Fitting an antibody to a bacterial disulfide oxidoreductase

A phenylalanine sits at the start of a short helix, just past a loop bearing cysteine, on this disulfide oxidoreductase from a bacterial candidate phylum. Its ring offered a nonpolar handle to the antibody Fv designed here. All structures and binding effects below were computed and would need confirming by experiment.

Target: MSKIKKITKESNIAEIVNEHPEVVEVLTAFGLHCVGCFASAFDTIGEGAQIHGMIDEEIDEMIKEANKVLRRRDS

Starting design: VH: EVQLVESGGGLVQPGGSLRLSCAASGYTYLMQVDHWVRQAPGKGLEWIGGIMPYFGDTIFSPKFKGRFTISADTSKNTAYLQMNSLRAEDTAVYYCARDRPIRGFSYWGQGTLVTVSS VL: DIQMTQSPSSLSASVGDRVTITCRASSSSSYYLLHWYQQKPGKAPKLLIYSDTNLQSGVPSRFSGSRSGTDFTLTISSLQPEDFATYYCQQLDKRSFLFTFGQGTKVEIK

Numbering is sequential along each chain, rather than by an antibody scheme. Binder residues are marked heavy-chain or light-chain, and the residues they touch belong to the target. That phenylalanine, F38, and nearby F42 lay against the binder's loops, flanked by N18 on one side and acidic D43 and E47 on the other. Each step modified the working design, the best so far, and was compared with it.

The first step made heavy-chain V33I and M52H. The valine had rested on F38, and the methionine on G36, C37 and F38. The variant was predicted to bind more weakly. No reliable pose emerged, though a bulkier branch or a polar ring may have suited F38 poorly.

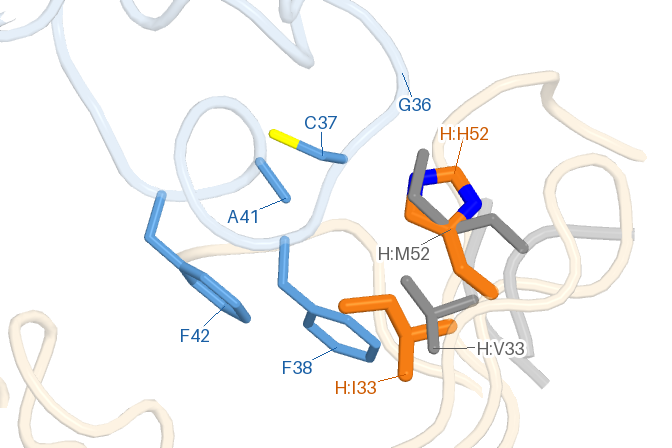
Heavy-chain V33I and M52H near target G36, C37, F38 and F42, with old side chains gray, new ones orange and target residues blue. Each close-up shows one of several predicted models, with close polar atoms joined by dashes; only those that persist from model to model count as bonds in the text.

Step two paired heavy-chain G50R and I59V, where the glycine had grazed F38 and the isoleucine had packed against it. This was expected to hurt badly. The binder could not be placed with confidence; arginine may have crowded the ring, while valine offered it less surface.

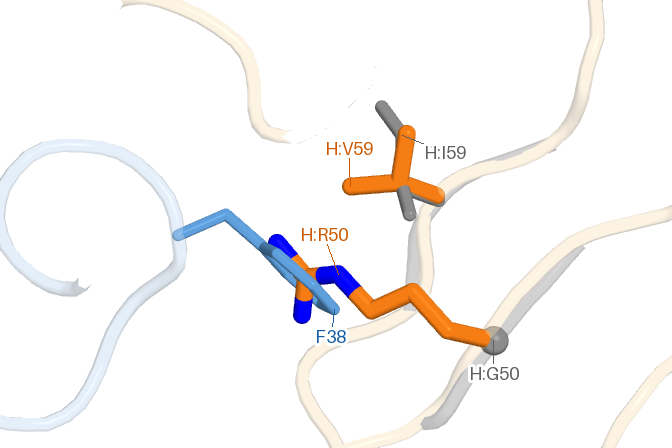
Heavy-chain G50R and I59V beside target F38, laid onto the earlier pose.

Step three combined heavy-chain I51L and P101R with light-chain F97W. The isoleucine had brushed F38, the proline had met A14, A41 and F42, and the phenylalanine had covered F38, A39 and F42. Predicted binding was far weaker. The pose was uncertain, but two larger side chains may have overfilled the space around F42.

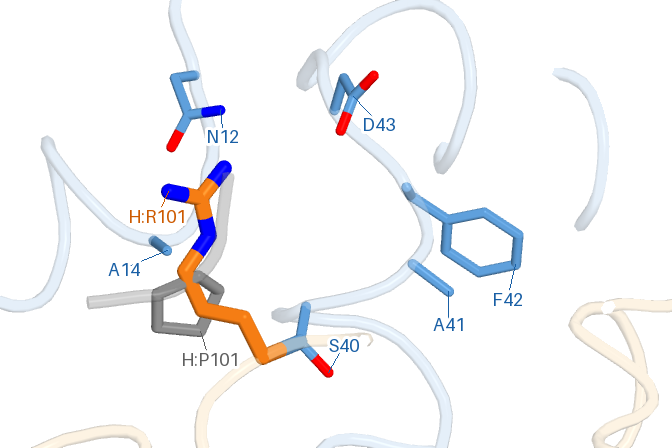
Heavy-chain P101R near target A14, A41 and F42.

In step four came heavy-chain Q32D and I102P with light-chain F97R. The glutamine had skimmed N18, the isoleucine had leaned on N12 and F42, and the phenylalanine on F38, A39 and F42. The result was predicted to bind more tightly and became the working design. The aspartate still only skimmed N18, the proline met N12 and E15, and the arginine kept F38 and A39. Heavy-chain M31 gained packing against N18. Proline may have stiffened its loop usefully, but no substitution was tested alone.

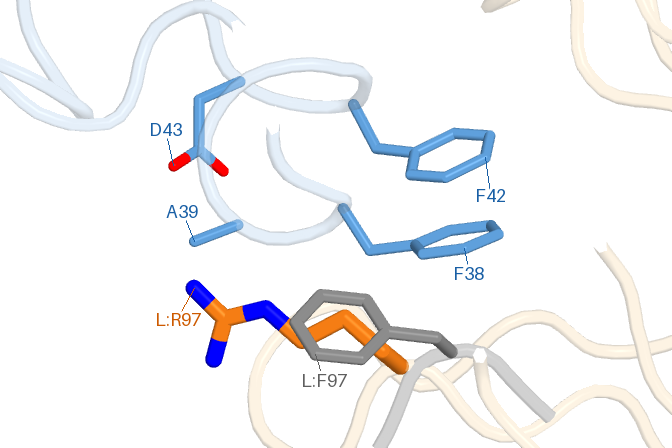
Light-chain F97R among target F38, A39, F42 and D43.

Step five tried heavy-chain D57Q and light-chain S96D. The aspartate had lain against C37 and F38, hydrogen bonding to the F38 backbone, while the serine had no lasting contact. Predicted binding was essentially unchanged, so the working design stayed. Glutamine preserved those contacts, suggesting that the hydrogen bond needed no negative charge, and light-chain D96 found no steady partner.

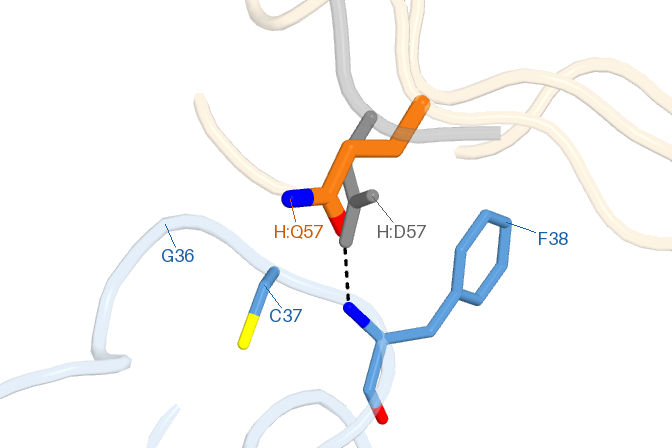
Heavy-chain D57Q beside target G36, C37 and F38.

Step six brought heavy-chain D32E together with light-chain R97Y and F99Y. The old residues had, respectively, grazed N18, packed against F38 and A39, and rested on F42. The combination was expected to hurt considerably. Light-chain Y97 added F42, but Y99 scarcely reached it, and the salt bridge from light-chain K94 to E47 broke. Heavy-chain M31 lost its N18 packing and P102 its hold on N12. Perhaps the hydroxyl of light-chain Y99 unsettled a nonpolar spot.

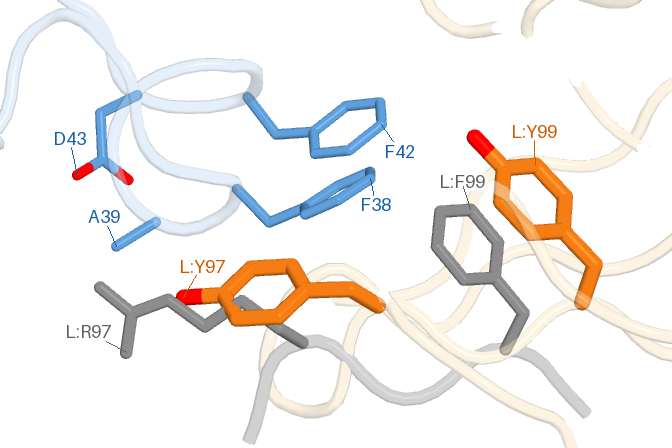
Light-chain R97Y and F99Y near target F38, A39, F42 and D43.

Heavy-chain L30I, D57S and P101T made up step seven. The leucine had touched V17 and bonded to N18 through the backbone, the aspartate had held C37 and F38, and the proline had met A14, A41 and F42. This variant was predicted to bind much more weakly. Isoleucine added P21 and threonine kept the proline's partners, but serine retained only a new hydrogen bond to the G36 backbone. Its short reach, or a loop loosened without proline, could explain the loss.

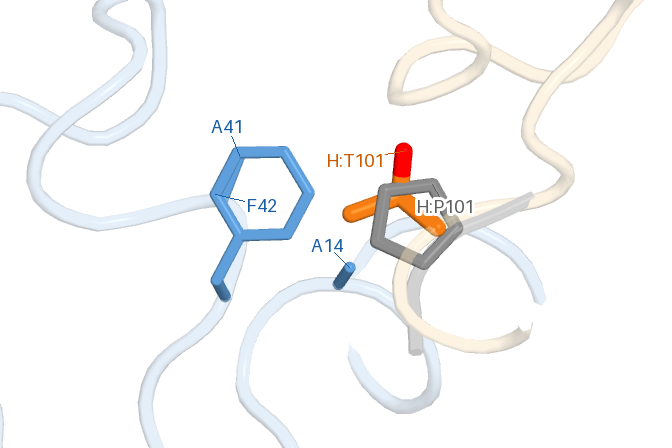
Heavy-chain P101T against target A14, A41 and F42.

Step eight introduced heavy-chain Y29R, D32G and P101Y. The tyrosine had packed against N18, the aspartate had brushed it, and the proline had sat on A14, A41 and F42. Much weaker binding was predicted, with no trustworthy pose. The new tyrosine may have been too large for the proline's place.

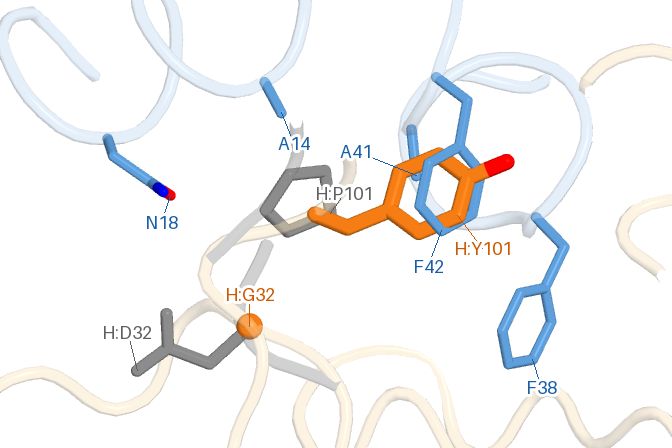
Heavy-chain P101Y and D32G near target A14, N18, A41 and F42, laid onto the earlier pose.

Step nine joined heavy-chain T58Y to light-chain R97Y. The threonine had only grazed F38, and the arginine had lain along F38 and A39. The pair was expected to help, and both were carried forward. Light-chain Y97 spanned F38, A39, F42 and D43, hydrogen bonding to D43, as suits a ring with a polar tip. Heavy-chain V33 gained F42 and light-chain F99 gained F38, while heavy-chain Y58 remained marginal. Since R97Y had also appeared in step six, without that hydrogen bond, its value apparently depended on the accompanying substitutions.

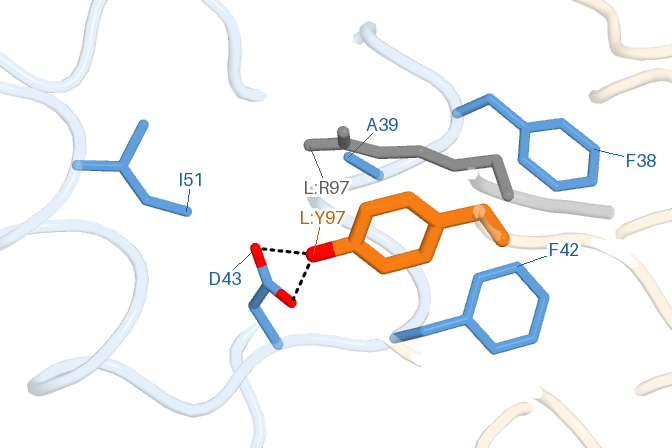
Light-chain R97Y among target F38, A39, F42 and D43.

Step ten made heavy-chain I59L and P101S with light-chain Y97R. The isoleucine had contacted F38, the proline now A41 and F42, and the tyrosine F38, A39, F42 and D43. Binding was predicted to weaken sharply. Leucine kept F38, and arginine formed a salt bridge with D43 and a hydrogen bond to the A39 backbone. However, arginine left F42 and serine shifted to E15, so the polar gains probably failed to repay the lost nonpolar packing.

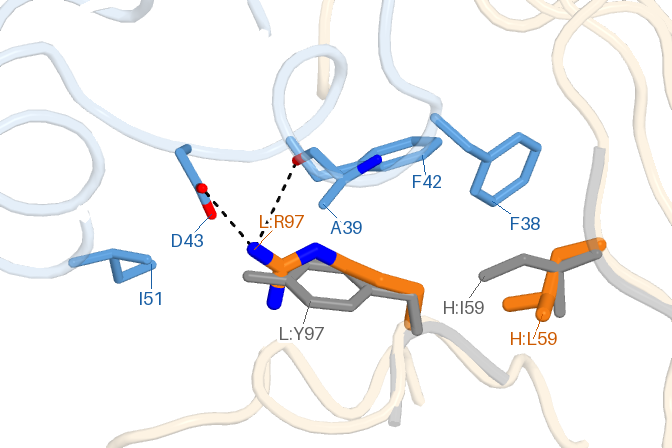
Light-chain Y97R and heavy-chain I59L near target F38, A39, F42 and D43.

For step eleven, heavy-chain P102K and R103H replaced a proline lying on N12 and E15 and an arginine just reaching M1 and E15. They were expected to hurt a great deal. Lysine packed against N12 and hydrogen bonded to it, while histidine met E15. These contacts do not explain the drop, though lost loop rigidity might.

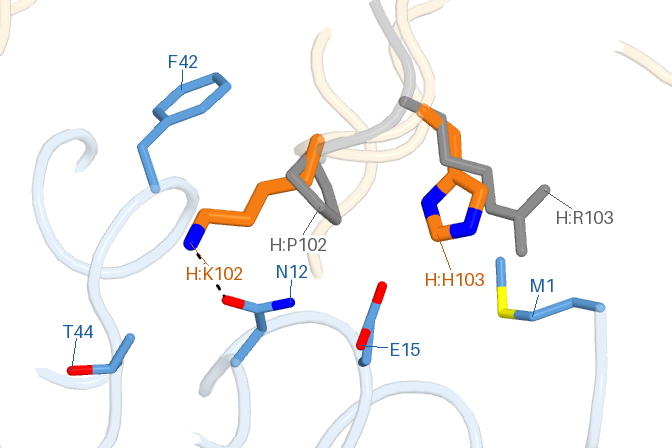
Heavy-chain P102K and R103H near target M1, N12 and E15.

Step twelve combined heavy-chain Y58K and light-chain K94S. The tyrosine had brushed F38, whereas the lysine had formed a salt bridge with E47 and a hydrogen bond to the F42 backbone. The design was predicted to bind more weakly. Heavy-chain K58 stayed peripheral, light-chain S94 held nothing steadily, and light-chain F99 lost F38. Serine, short and uncharged, probably could not replace the lysine's links.

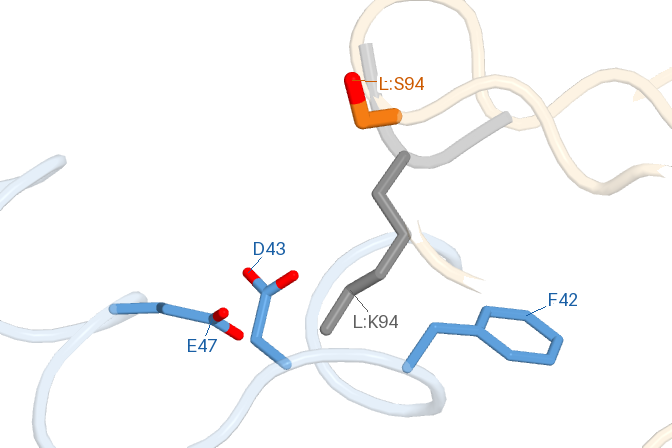
Light-chain K94S near target F42, D43 and E47.

Step thirteen tested heavy-chain G50R, I51W and P101L. The first two positions had skimmed F38, and the proline had rested on A41 and F42. Predicted binding fell steeply. Arginine packed against F38, tryptophan found no stable contact, and leucine traded F42 for F38. Heavy-chain M31 lost V35, S40 and A41 while gaining G36, suggesting that the added bulk had shifted the binder.

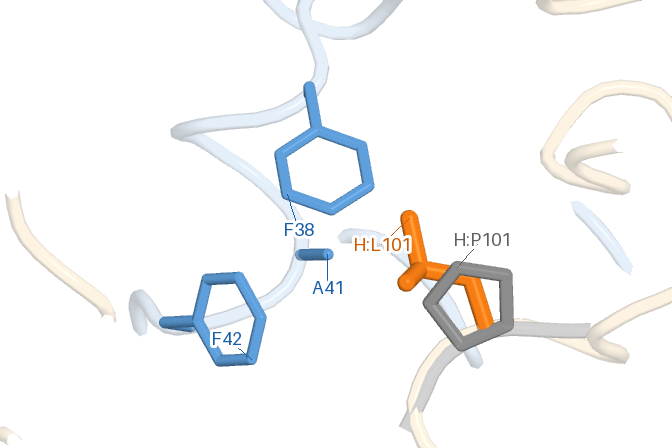
Heavy-chain P101L near target F38, A41 and F42, with the old binder laid onto the new pose.

In step fourteen, heavy-chain L30Y, D57R and I59Y replaced the leucine at V17 and N18, the aspartate at C37 and F38, and the isoleucine at F38. The trio was expected to hurt severely. No dependable pose was found; each replacement was larger, so crowding was plausible.

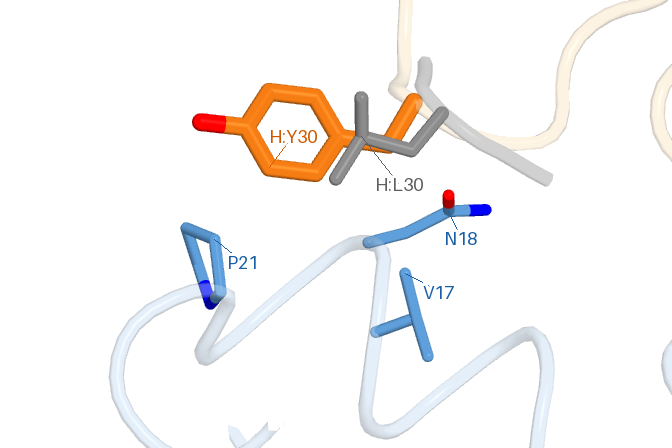
Heavy-chain L30Y near target V17, N18 and P21.

Step fifteen made heavy-chain Y29T, D57Y and P102N, whose predecessors had met N18, the C37 and F38 pair, and N12 and E15, respectively. It was predicted to bind far more weakly. The unresolved pose left the cause open, although the F38 backbone bond and the proline's rigidity were both at risk.

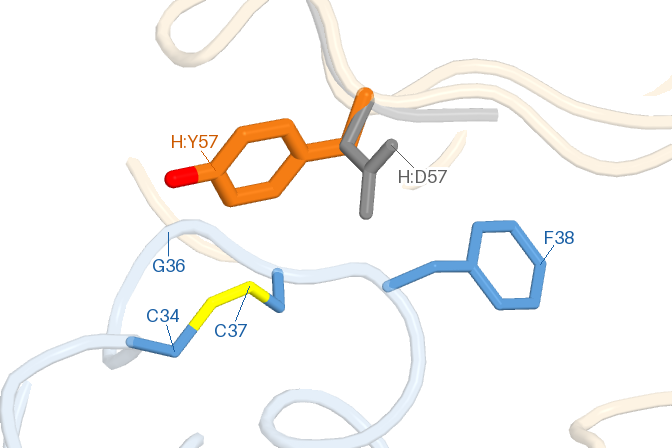
Heavy-chain D57Y near target G36, C37 and F38, laid onto the earlier pose.

Step sixteen tried heavy-chain M31L, V33I and R103I. The methionine had stretched across A14, V17, N18, V35, S40 and A41, the valine had touched both phenylalanines, and the arginine had grazed M1 and E15. A large loss of binding was predicted. Heavy-chain I33 kept both rings and I103 held nothing, while leucine gave up packing on N18, V35 and A41. Light-chain Y97 also lost D43. Branched leucine may have followed this surface less well than flexible methionine.

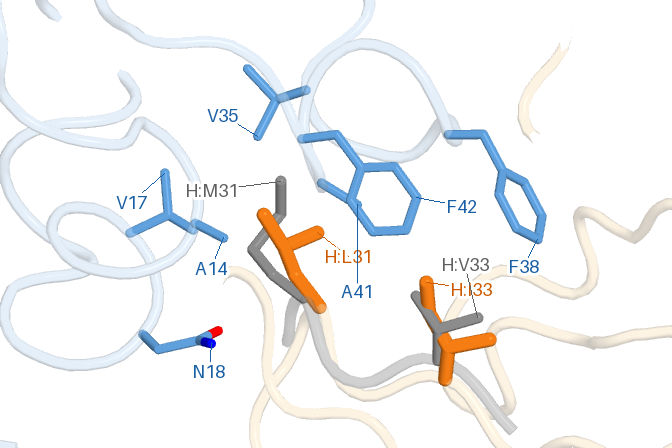
Heavy-chain M31L and V33I near target A14, V17, V35, F38 and F42.

The best design overall came from step nine, carrying heavy-chain Q32D, T58Y and I102P and light-chain F97Y. It was predicted to bind far more tightly than the start, with moderate confidence in its interface.

Final design: VH: EVQLVESGGGLVQPGGSLRLSCAASGYTYLMDVDHWVRQAPGKGLEWIGGIMPYFGDYIFSPKFKGRFTISADTSKNTAYLQMNSLRAEDTAVYYCARDRPPRGFSYWGQGTLVTVSS VL: DIQMTQSPSSLSASVGDRVTITCRASSSSSYYLLHWYQQKPGKAPKLLIYSDTNLQSGVPSRFSGSRSGTDFTLTISSLQPEDFATYYCQQLDKRSYLFTFGQGTKVEIK

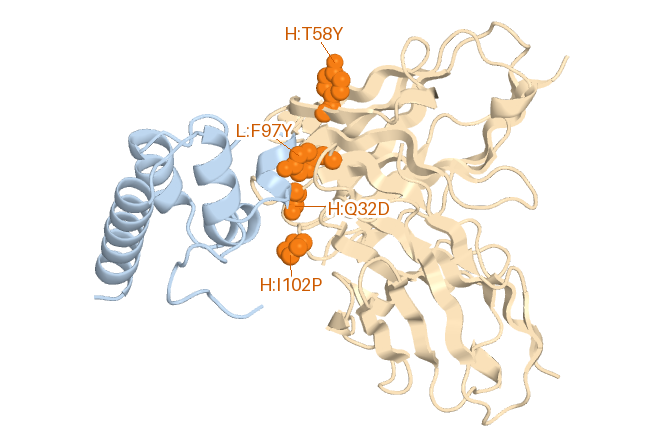
The final complex, with the target pale blue, the binder pale orange and side chains differing from the start as orange spheres.

For this target, the predictions favored close nonpolar packing around F38 and F42, supplied by heavy-chain V33, M52, I59 and P101 and light-chain L92 and F99. At the acidic edge they favored tyrosine at light-chain 97, reaching both rings and D43, and lysine at light-chain 94 for E47. Heavy-chain 57 accepted aspartate or glutamine for the F38 backbone, while heavy-chain L30 and flexible M31 held the V17 and N18 side.

The predictions disfavored replacing heavy-chain P101 or P102, putting arginine at heavy-chain 50, shortening light-chain K94, and trading packing on F42 for polar contacts. Because substitutions always came in groups, these remain inferences about individual positions.